A site built mostly from helices, with nonpolar side chains interspersed among charged and polar ones, asks a binder to cover greasy surface without stranding groups that need water or a hydrogen-bond partner. That was the problem posed by this target, a Beta/Gamma crystallin from Alphaproteobacteria, or possibly one domain of it. All structures and binding effects described here were inferred by computation, not observed.

Target sequence: MRRLVTFGVALAALASGAAAQRPQANPFSAQLAKLSDLQRRAAMRRAVLDSRQYCRKVELVTHRGPYRNLDMWSVRCDRGADYGAFLGLDGSVQVRPCRDLAQLKLPPCNLPPRRR

Starting nanobody, numbered sequentially rather than by an antibody scheme: QVQLVESGGGVVQPGRSLRLSCAASGFTVSSYLMGWYRQAPGKQRELVAYILPGSDDTRYADSVKGRFTISRDNSKNTMYLQMNSLKPEDTAVYYCARYDYDNLGKVYWGQGTQVTVSS

Structure prediction before any mutation:
């Protein structure tokens, strides 16, 4: 009679950390993404106005994603006023007209064409 | 009226643990994005960890992942940072922060607590 000695592996290491080497997500963008569309538009309108730029009504807000240490959103206001909003990890906000982004070598807004 | 008060910093040897506390007043911690930041001398303030409102969704900087845990206790209106396996490079002033969900760019900061990891 041969006795089988089974070595029990005592520890199943959780693989939860295996995909953990992704870039640090921007917390302010994570919160914006969970807001209602109305709240997101209000927050972006305030950001544009705080930058001393025109926005009476925000018509569309679209998340663009990371750029270097910033996270980008596109903001469509009324009357042809379109902006890129760049969010820092410290809560800083830079708002630039979409028409200026190419000259500044920044990512484009990629907003849909305007309709009548 | 919004106040954030950090505590629990100190001087510890490498490999030891500390728990930081952020006592909040003027708001409910579970209703807001909150985070921990740190600033070492001569360096920029960096994000360490954050926790989203209403959920257990958390994120960590790669340099602290697996060693640090952010949490909150709603009954005490307090956020925590459990810091295990501390290294000399963790030496910094640690700040808790609350983000305003409808005022983009407004951040409420505490005054900070010093953590020093040295032999």
């Amino acid at each position: 009679m041969r006795r089988l000695v089974t070595f029990g592996v005592a520890l199943a290491a959780l693989a939860s950390g295996a995909a953990a080497q992704r870039p640090q997500a921007n917390p302010f963008s994570a919160q914006l993404a969970k807001l209602s569309d109305l709240q997101r538009r209000a927050a972006m309108r305030r950001a544009v106005l705080d930058s001393r730029q025109y926005c009476r009504k925000v018509e569309l807000v679209t998340h663009r994603g990371p750029y270097r240490n910033l996270d980008m959103w596109s903001v469509r206001c009324d009357r042809g006023a379109d902006y890129g909003a760049f969010l820092g990890l410290d809560g800083s906000v830079q708002v630039r007209p979409c028409r200026d982004l190419a000259q500044l070598k920044l990512p484009p807004c990629n907003l849909p064409p305007r309709r009548r | 009226q919004v106040q954030l008060v950090e505590s629990g910093g100190g001087v510890v040897q490498p490999g030891r643990s500390l728990r930081l506390s952020c006592a909040a007043s003027g708001f409910t911690v579970s209703s807001y994005l909150m985070g921990w930041y740190r600033q070492a001398p001569g360096k920029q303030r960096e994000l360490v960890a954050y926790i989203l409102p209403g959920s257990d969704d958390t994120r960590y900087a790669d340099s602290v992942k697996g060693r640090f845990t952010i949490s909150r206790d709603n009954s005490k209106n307090t956020m925590y940072l459990q810091m295990n396996s501390l290294k000399p490079e963790d030496t910094a002033v640690y700040y808790c922060a609350r983000y305003d969900y409808d005022n983009l760019g407004k951040v409420y900061w505490g005054q900070g607590t010093q953590v020093t990891v040295s032999s």

In the starting model, the binder's CDR3 set Tyr99 and Val107 against target Phe28, and Leu104 among target Leu32, Met44 and Leu87. Binder Leu33, Leu47 and Tyr50 gathered around target Pro27, while binder Asp57 formed a salt bridge with target Lys34. This design was the first running best.

For the Gly105Phe variant, the interface was predicted to bind far worse. Gly105, in the binder's CDR3, had only grazed target Gly91 and Val93, and the candidate could not be placed reliably on the target. The large ring may have lacked room in the loop as it then stood.

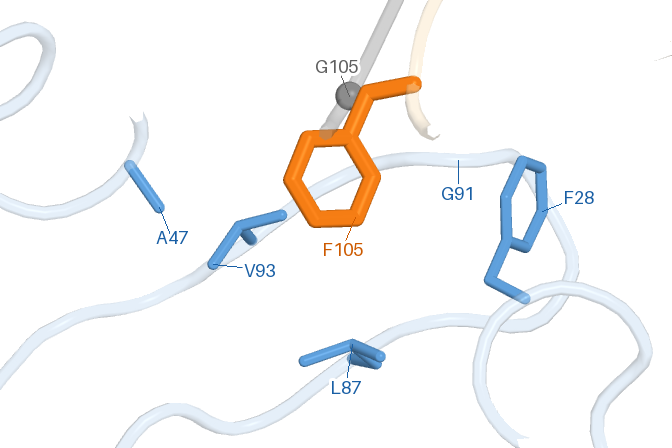
Gly105Phe near target Phe28, Leu87 and Val93, with the old residue gray, the new one orange and the target's residues blue. Only one of the repeated predictions is pictured each time, with dashes for its possible hydrogen bonds; only those that persist from model to model count as bonds in the text.

With Tyr99Asn, modelled binding came out far weaker than for the running best. The tyrosine had rested against target Phe28, and no dependable complex emerged without it. A short amide probably left that aromatic surface uncovered.

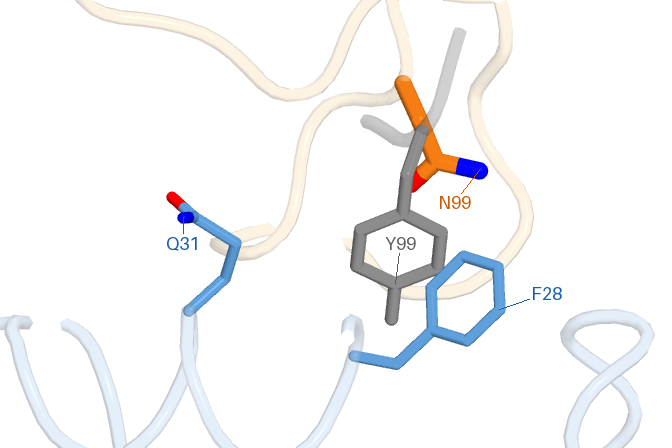
Tyr99Asn beside target Phe28 and Gln31.

What Leu104Phe did was reduce predicted binding. The leucine had nestled among target Leu32, Met44 and Leu87, whereas the candidate's placement was uncertain. Both side chains are hydrophobic, so size or shape was the likelier difficulty.

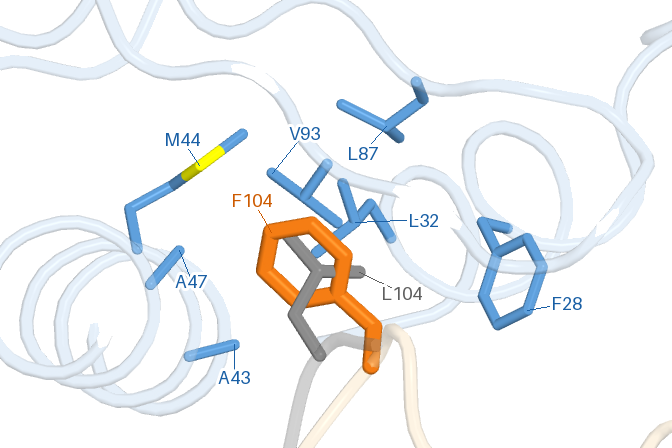
Leu104Phe with target Leu32, Met44 and Leu87.

Had the binder taken on Leu33Glu + Tyr50Phe + Leu104Tyr, the expected result would have been a large loss of binding. Binder Leu33 and Tyr50 had both touched target Pro27, and Leu104 had occupied a nonpolar patch. The new contacts were unresolved, but a carboxylate or hydroxyl in such surroundings could have been costly.

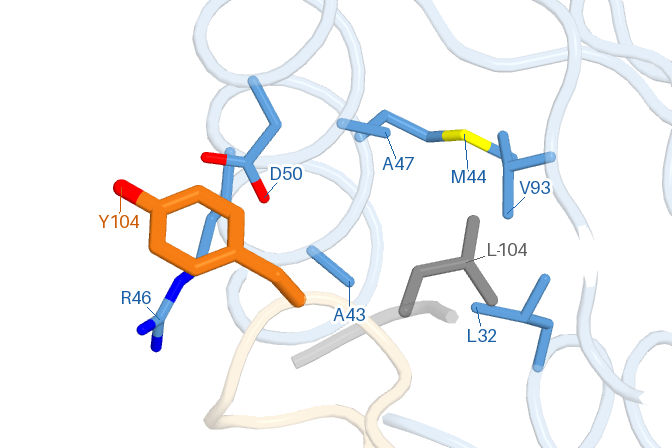
Leu104Tyr, overlaid on the earlier design's pose, near target Leu32, Met44 and Ala47.

For Tyr32Glu + Asp102Gly + Gly105Asn, the model expected binding to fall steeply. Binder Tyr32 had no stable partner, Asp102 only brushed target Ala43 and Arg46, and Gly105 made similarly light contact. Those contacts did not explain the loss, and the candidate gave no trustworthy structure.

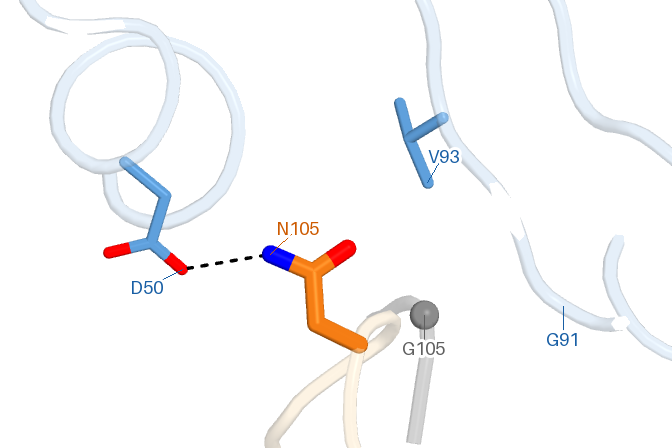
Gly105Asn with target Asp50, Gly91 and Val93.

The Leu52Trp + Tyr99Val + Asn103Glu variant was predicted to bind far worse. The original residues had met the target at Ala30 and Lys34, at Phe28, and at Arg46, respectively. No clear binding mode remained. Losing the ring at binder position 99 may again have mattered, though the mutations could not be separated.

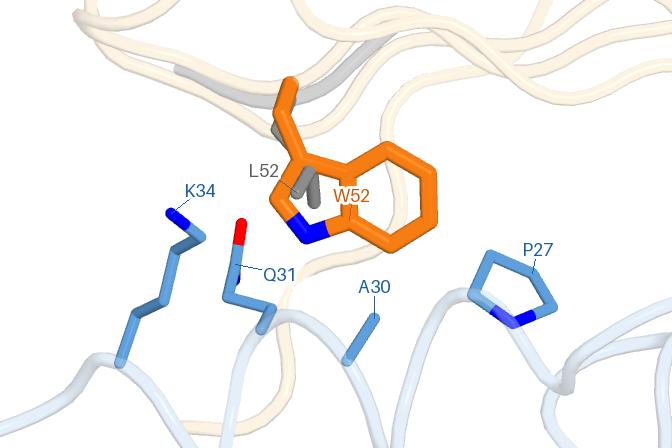
Leu52Trp, superimposed on the earlier design's pose, beside target Ala30, Gln31 and Lys34.

With Leu52His + Asp102Tyr + Asn103Asp, computed binding came out much weaker than for the running best. The candidate replaced the leucine facing target Ala30 and Lys34 with a polar ring and shifted an acidic group along the loop near target Arg46. Its position was too uncertain to show whether a salt bridge formed.

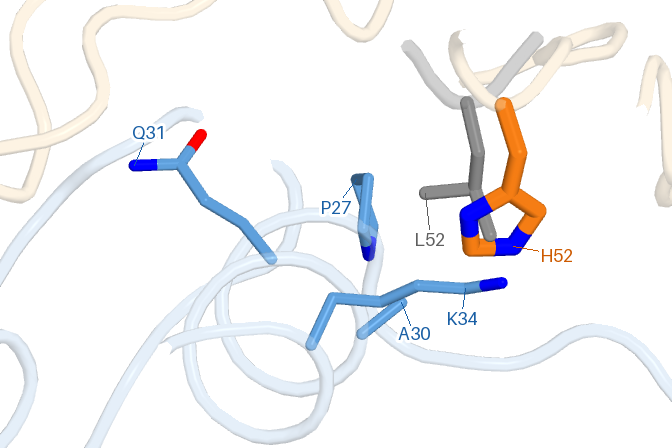
Leu52His with target Pro27, Ala30, Gln31 and Lys34.

What Asp100Ser did, basically, was leave predicted binding as it was. Both side chains only skimmed target Gln31, suggesting that this CDR3 charge contributed little. The mutation was not kept.

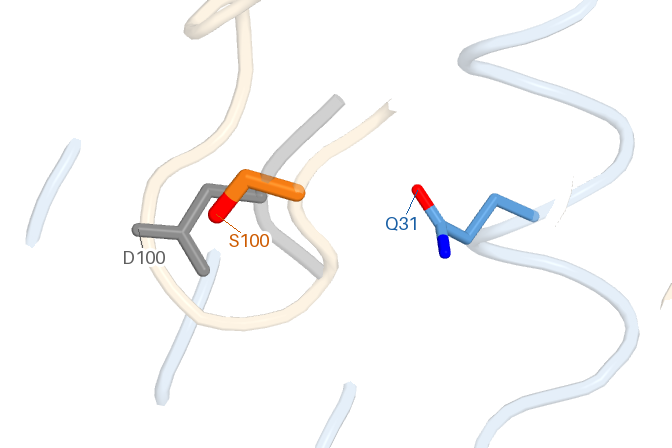
Asp100Ser next to target Gln31.

Had the binder adopted Asn103His, the modelled result would have been little change in binding. Histidine preserved the contact with target Arg46 and added a hydrogen bond to it. That bond may merely have repaid the cost of displacing water.

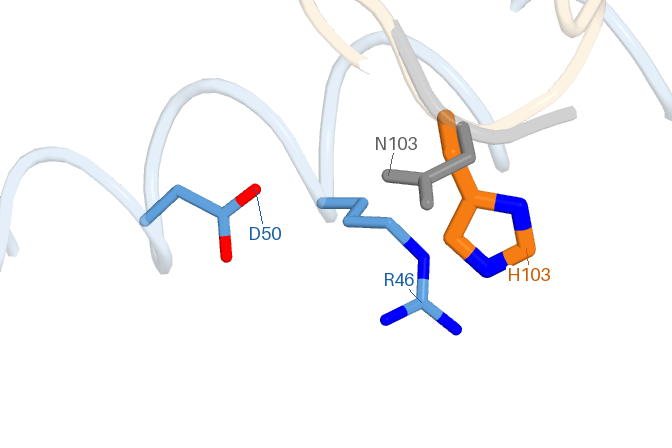
Asn103His near target Arg46 and Asp50.

For Leu52Asn, the model indicated that binding would probably fall. The CDR2 leucine had lain against target Ala30 and Lys34, while asparagine reached only Lys34, consistent with a loss of nonpolar contact. The starting design was still the running best.

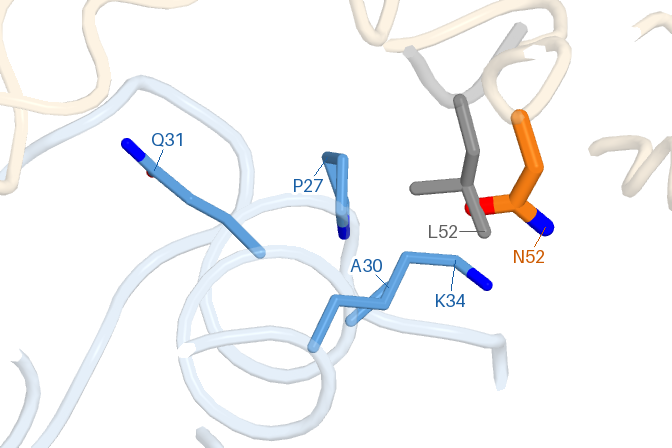
Leu52Asn alongside target Ala30 and Lys34.

For the Tyr99Asn + Asp100Ser + Gly105Phe variant, the interface was predicted to bind far better, and it became the running best. Where glycine had offered almost nothing, Phe105 engaged target Phe28, Leu32, Met44, Ala47, Leu87 and Val93. Binder position 99 traded its contact with target Phe28 for a hydrogen bond to target Gln31, and Ser100 had no lasting partner. Elsewhere, binder Tyr37, Leu47 and Leu52 gained contacts with target Asp90, Leu89 and Gln31, respectively, while binder Tyr101 left the interface and Leu33 lost touch with target Gln31.

Alone, Tyr99Asn and Gly105Phe had each been very damaging in the predictions. A plausible reading was that rings at 99 and 105 competed for space near target Phe28: shrinking one admitted the other, which covered the vacated surface. The pair was never tried without Asp100Ser, so a role for the serine remained possible.

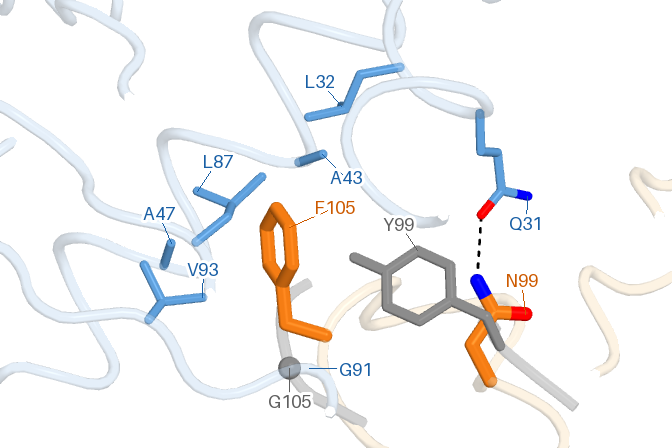
Gly105Phe + Tyr99Asn among target Gln31, Leu32, Ala47, Leu87 and Val93.

With Val107Met, predicted binding came out stronger than for the running best, and the mutation was carried forward. Both residues leaned on target Phe28. With the partner unchanged, the gain may have come from the longer, flexible, sulfur-bearing chain fitting the ring more closely.

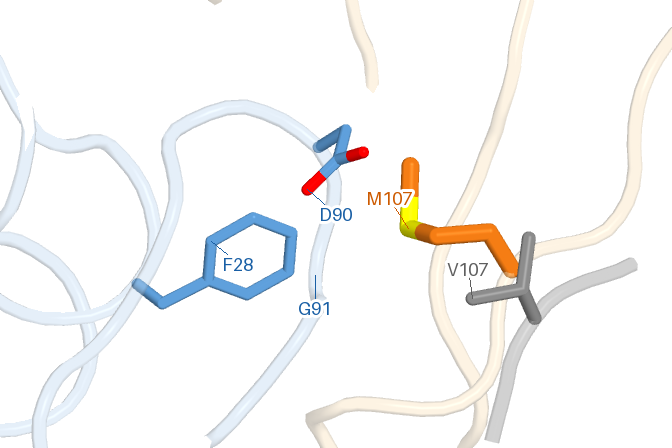
Val107Met near target Phe28, Asp90 and Gly91.

What Leu52Phe + Tyr101Asp + Met107Leu did was sharply reduce computed binding. Phe52 retained target Ala30 and Lys34 but lost target Gln31, as did neighbouring binder Pro53. Leu107 still touched target Phe28, and position 101 stayed disengaged. Poorer fit at 52 or 107 was plausible, despite contacts gained elsewhere.

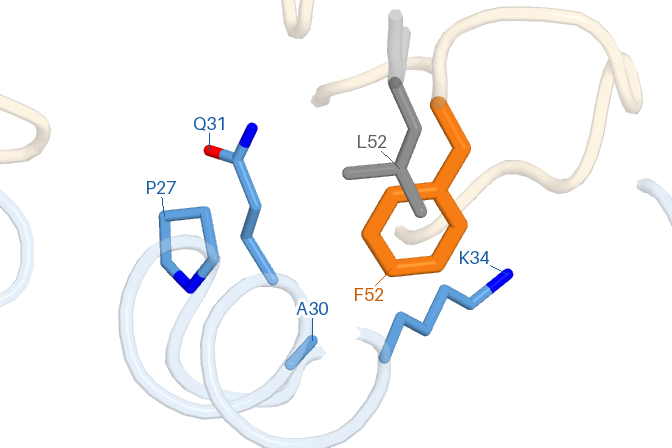
Leu52Phe with target Ala30, Gln31 and Lys34.

Had the binder taken on Phe105Lys, the predicted result would have been a severe loss of binding. The ring had filled the hydrophobic pocket lined by target Phe28, Leu32, Met44 and Leu87, and the lysine candidate found no convincing placement. Burying an unpaired charge there was the likely penalty.

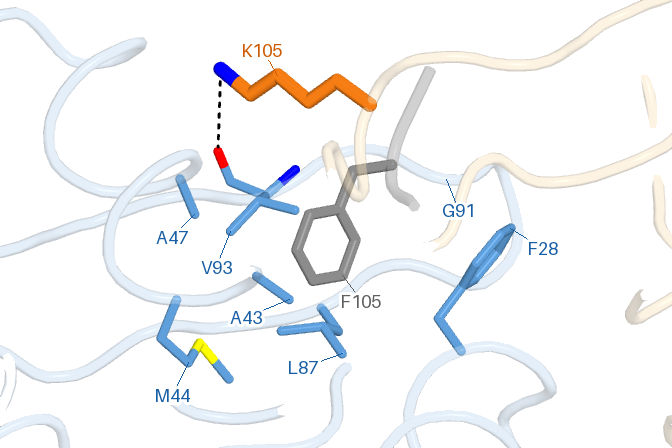
Phe105Lys amid target Phe28, Met44, Leu87 and Val93.

For Leu33Phe, the model expected binding to drop greatly. This CDR1 position kept its contacts with target Pro27 and Phe28 and added Gln31. However, binder Tyr50, Pro53 and Leu104 lost target Ala30, Gln31 and Ala43, respectively, although Leu104 picked up target Leu32. The larger ring may have pushed the surrounding interface out of register.

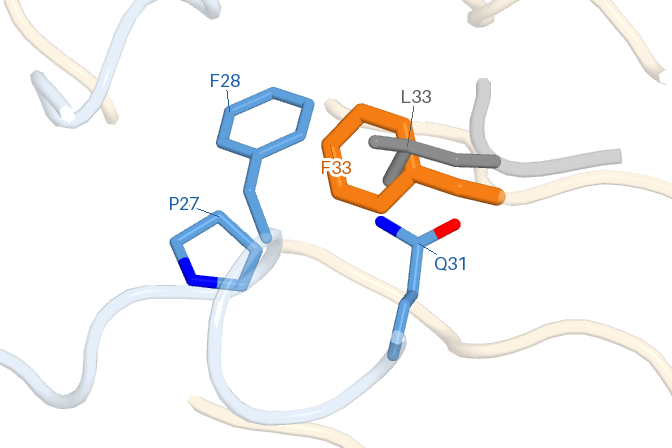
Leu33Phe beside target Pro27, Phe28 and Gln31.

The Pro53Arg + Asp102Arg + Leu104Ile variant was predicted to bind about as well as the running best, and was not kept. At 53, a backbone hydrogen bond to target Gln31 replaced the proline's packing, while binder Asn99 lost its own bond to that residue. Arg102, like the aspartate, scarcely reached target Arg46. Ile104 held target Ala43 and exchanged Gln31 for Leu32, so gains and losses may have cancelled.

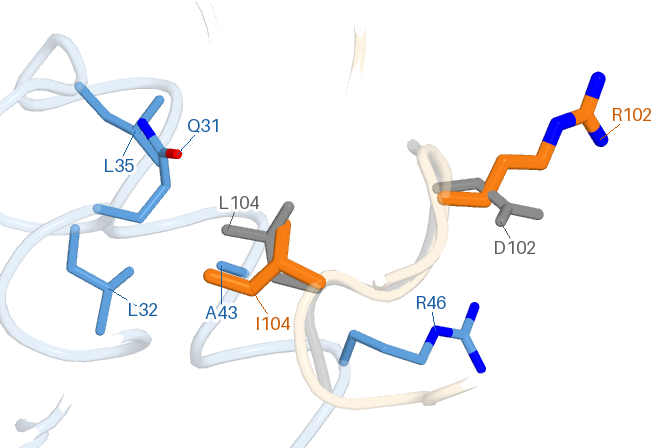
Leu104Ile + Asp102Arg near target Gln31, Leu32, Ala43 and Arg46.

With Leu52Phe + Asp102Tyr + Met107Leu, modelled binding came out far weaker than for the running best. Binder positions 52 and 53 again lost target Gln31, and binder Tyr37 lost target Asp90. Tyr102 remained peripheral and Leu107 stayed against target Phe28. The repeated loss cast suspicion on Leu52Phe, Met107Leu or both, without distinguishing them.

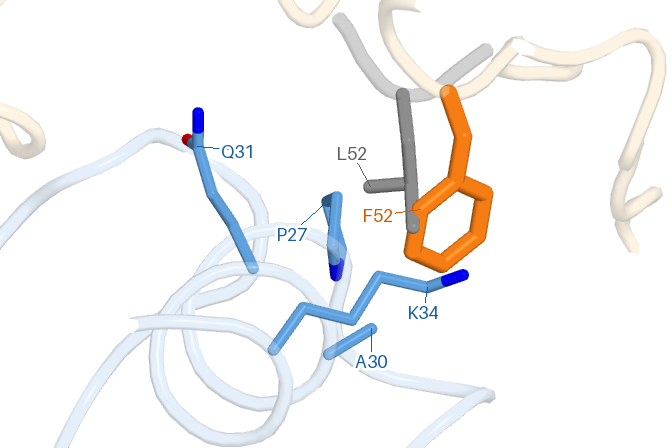
Leu52Phe near target Pro27, Ala30, Gln31 and Lys34.

What Leu104Thr did was greatly reduce predicted binding. In the running best, the leucine lay against target Gln31 and Ala43; with threonine, the complex could not be modelled reliably. The smaller, more polar side chain probably supplied too little hydrophobic surface.

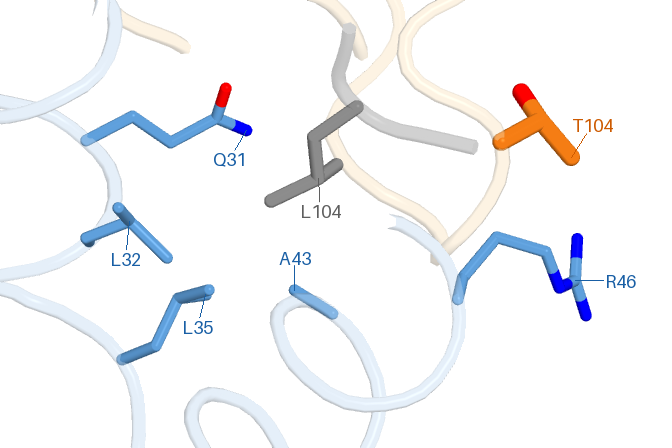
Leu104Thr, laid over the earlier design's pose, near target Gln31, Leu32 and Ala43.

Had the binder adopted Leu33Ala + Asn103Ser + Leu104Ile, the expected result would have been a large loss of binding. Leu33 had covered target Pro27 and Phe28, and Asn103 had touched target Arg46 and hydrogen-bonded to Asp50. No credible arrangement emerged. Since Ile104 had been tolerated in another combination, the shortened side chains at 33 and 103 were the likelier causes.

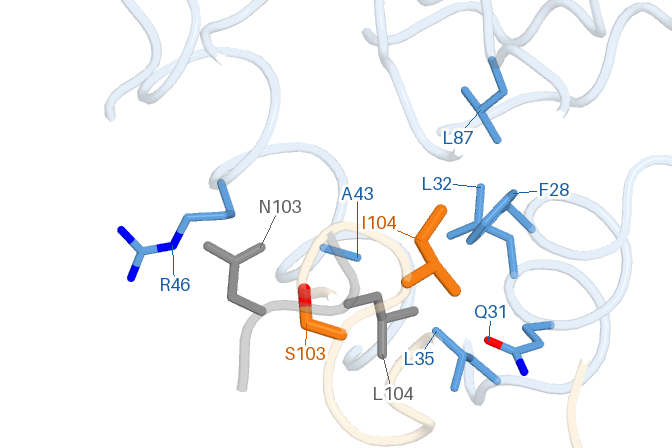
Leu104Ile + Asn103Ser with target Gln31, Leu32, Ala43 and Arg46.

The best design overall carried Tyr99Asn + Asp100Ser + Gly105Phe + Val107Met and was predicted to bind far better than the start, with a confidently modelled interface.

Final sequence: QVQLVESGGGVVQPGRSLRLSCAASGFTVSSYLMGWYRQAPGKQRELVAYILPGSDDTRYADSVKGRFTISRDNSKNTMYLQMNSLKPEDTAVYYCARNSYDNLFKMYWGQGTQVTVSS

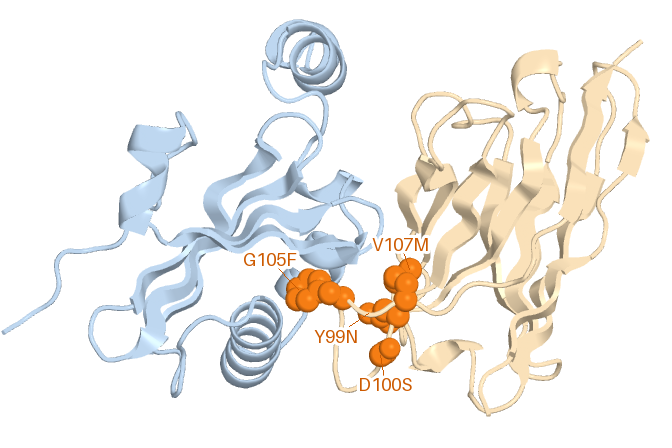
The whole final complex, with the target pale blue, the binder pale orange and the side chains that differ from the start as orange spheres.

The predictions favored an aromatic ring at binder position 105, seated in the target's hydrophobic pocket and accompanied by the small, polar Asn99 and Ser100. Around it they favored methionine at 107 against target Phe28, leucine at 33 over target Pro27 and Phe28, leucine or perhaps isoleucine at 104, and probably leucine at 52. Binder Leu47 and Tyr50 completed the cover of target Pro27. The modelled polar contacts joined binder Asp57 to target Lys34, binder Asn99 and Asn103 to target Gln31 and Asp50, and binder Tyr37 and Tyr50 to the target backbone at Leu89 and Gln24, though their individual worth was not established.

The predictions disfavored lysine at 105, a ring at 33 or 104, and a small polar residue at 104. They also disfavored adding the ring at 105 or removing the one at 99 in isolation: against this target, those positions were best changed together.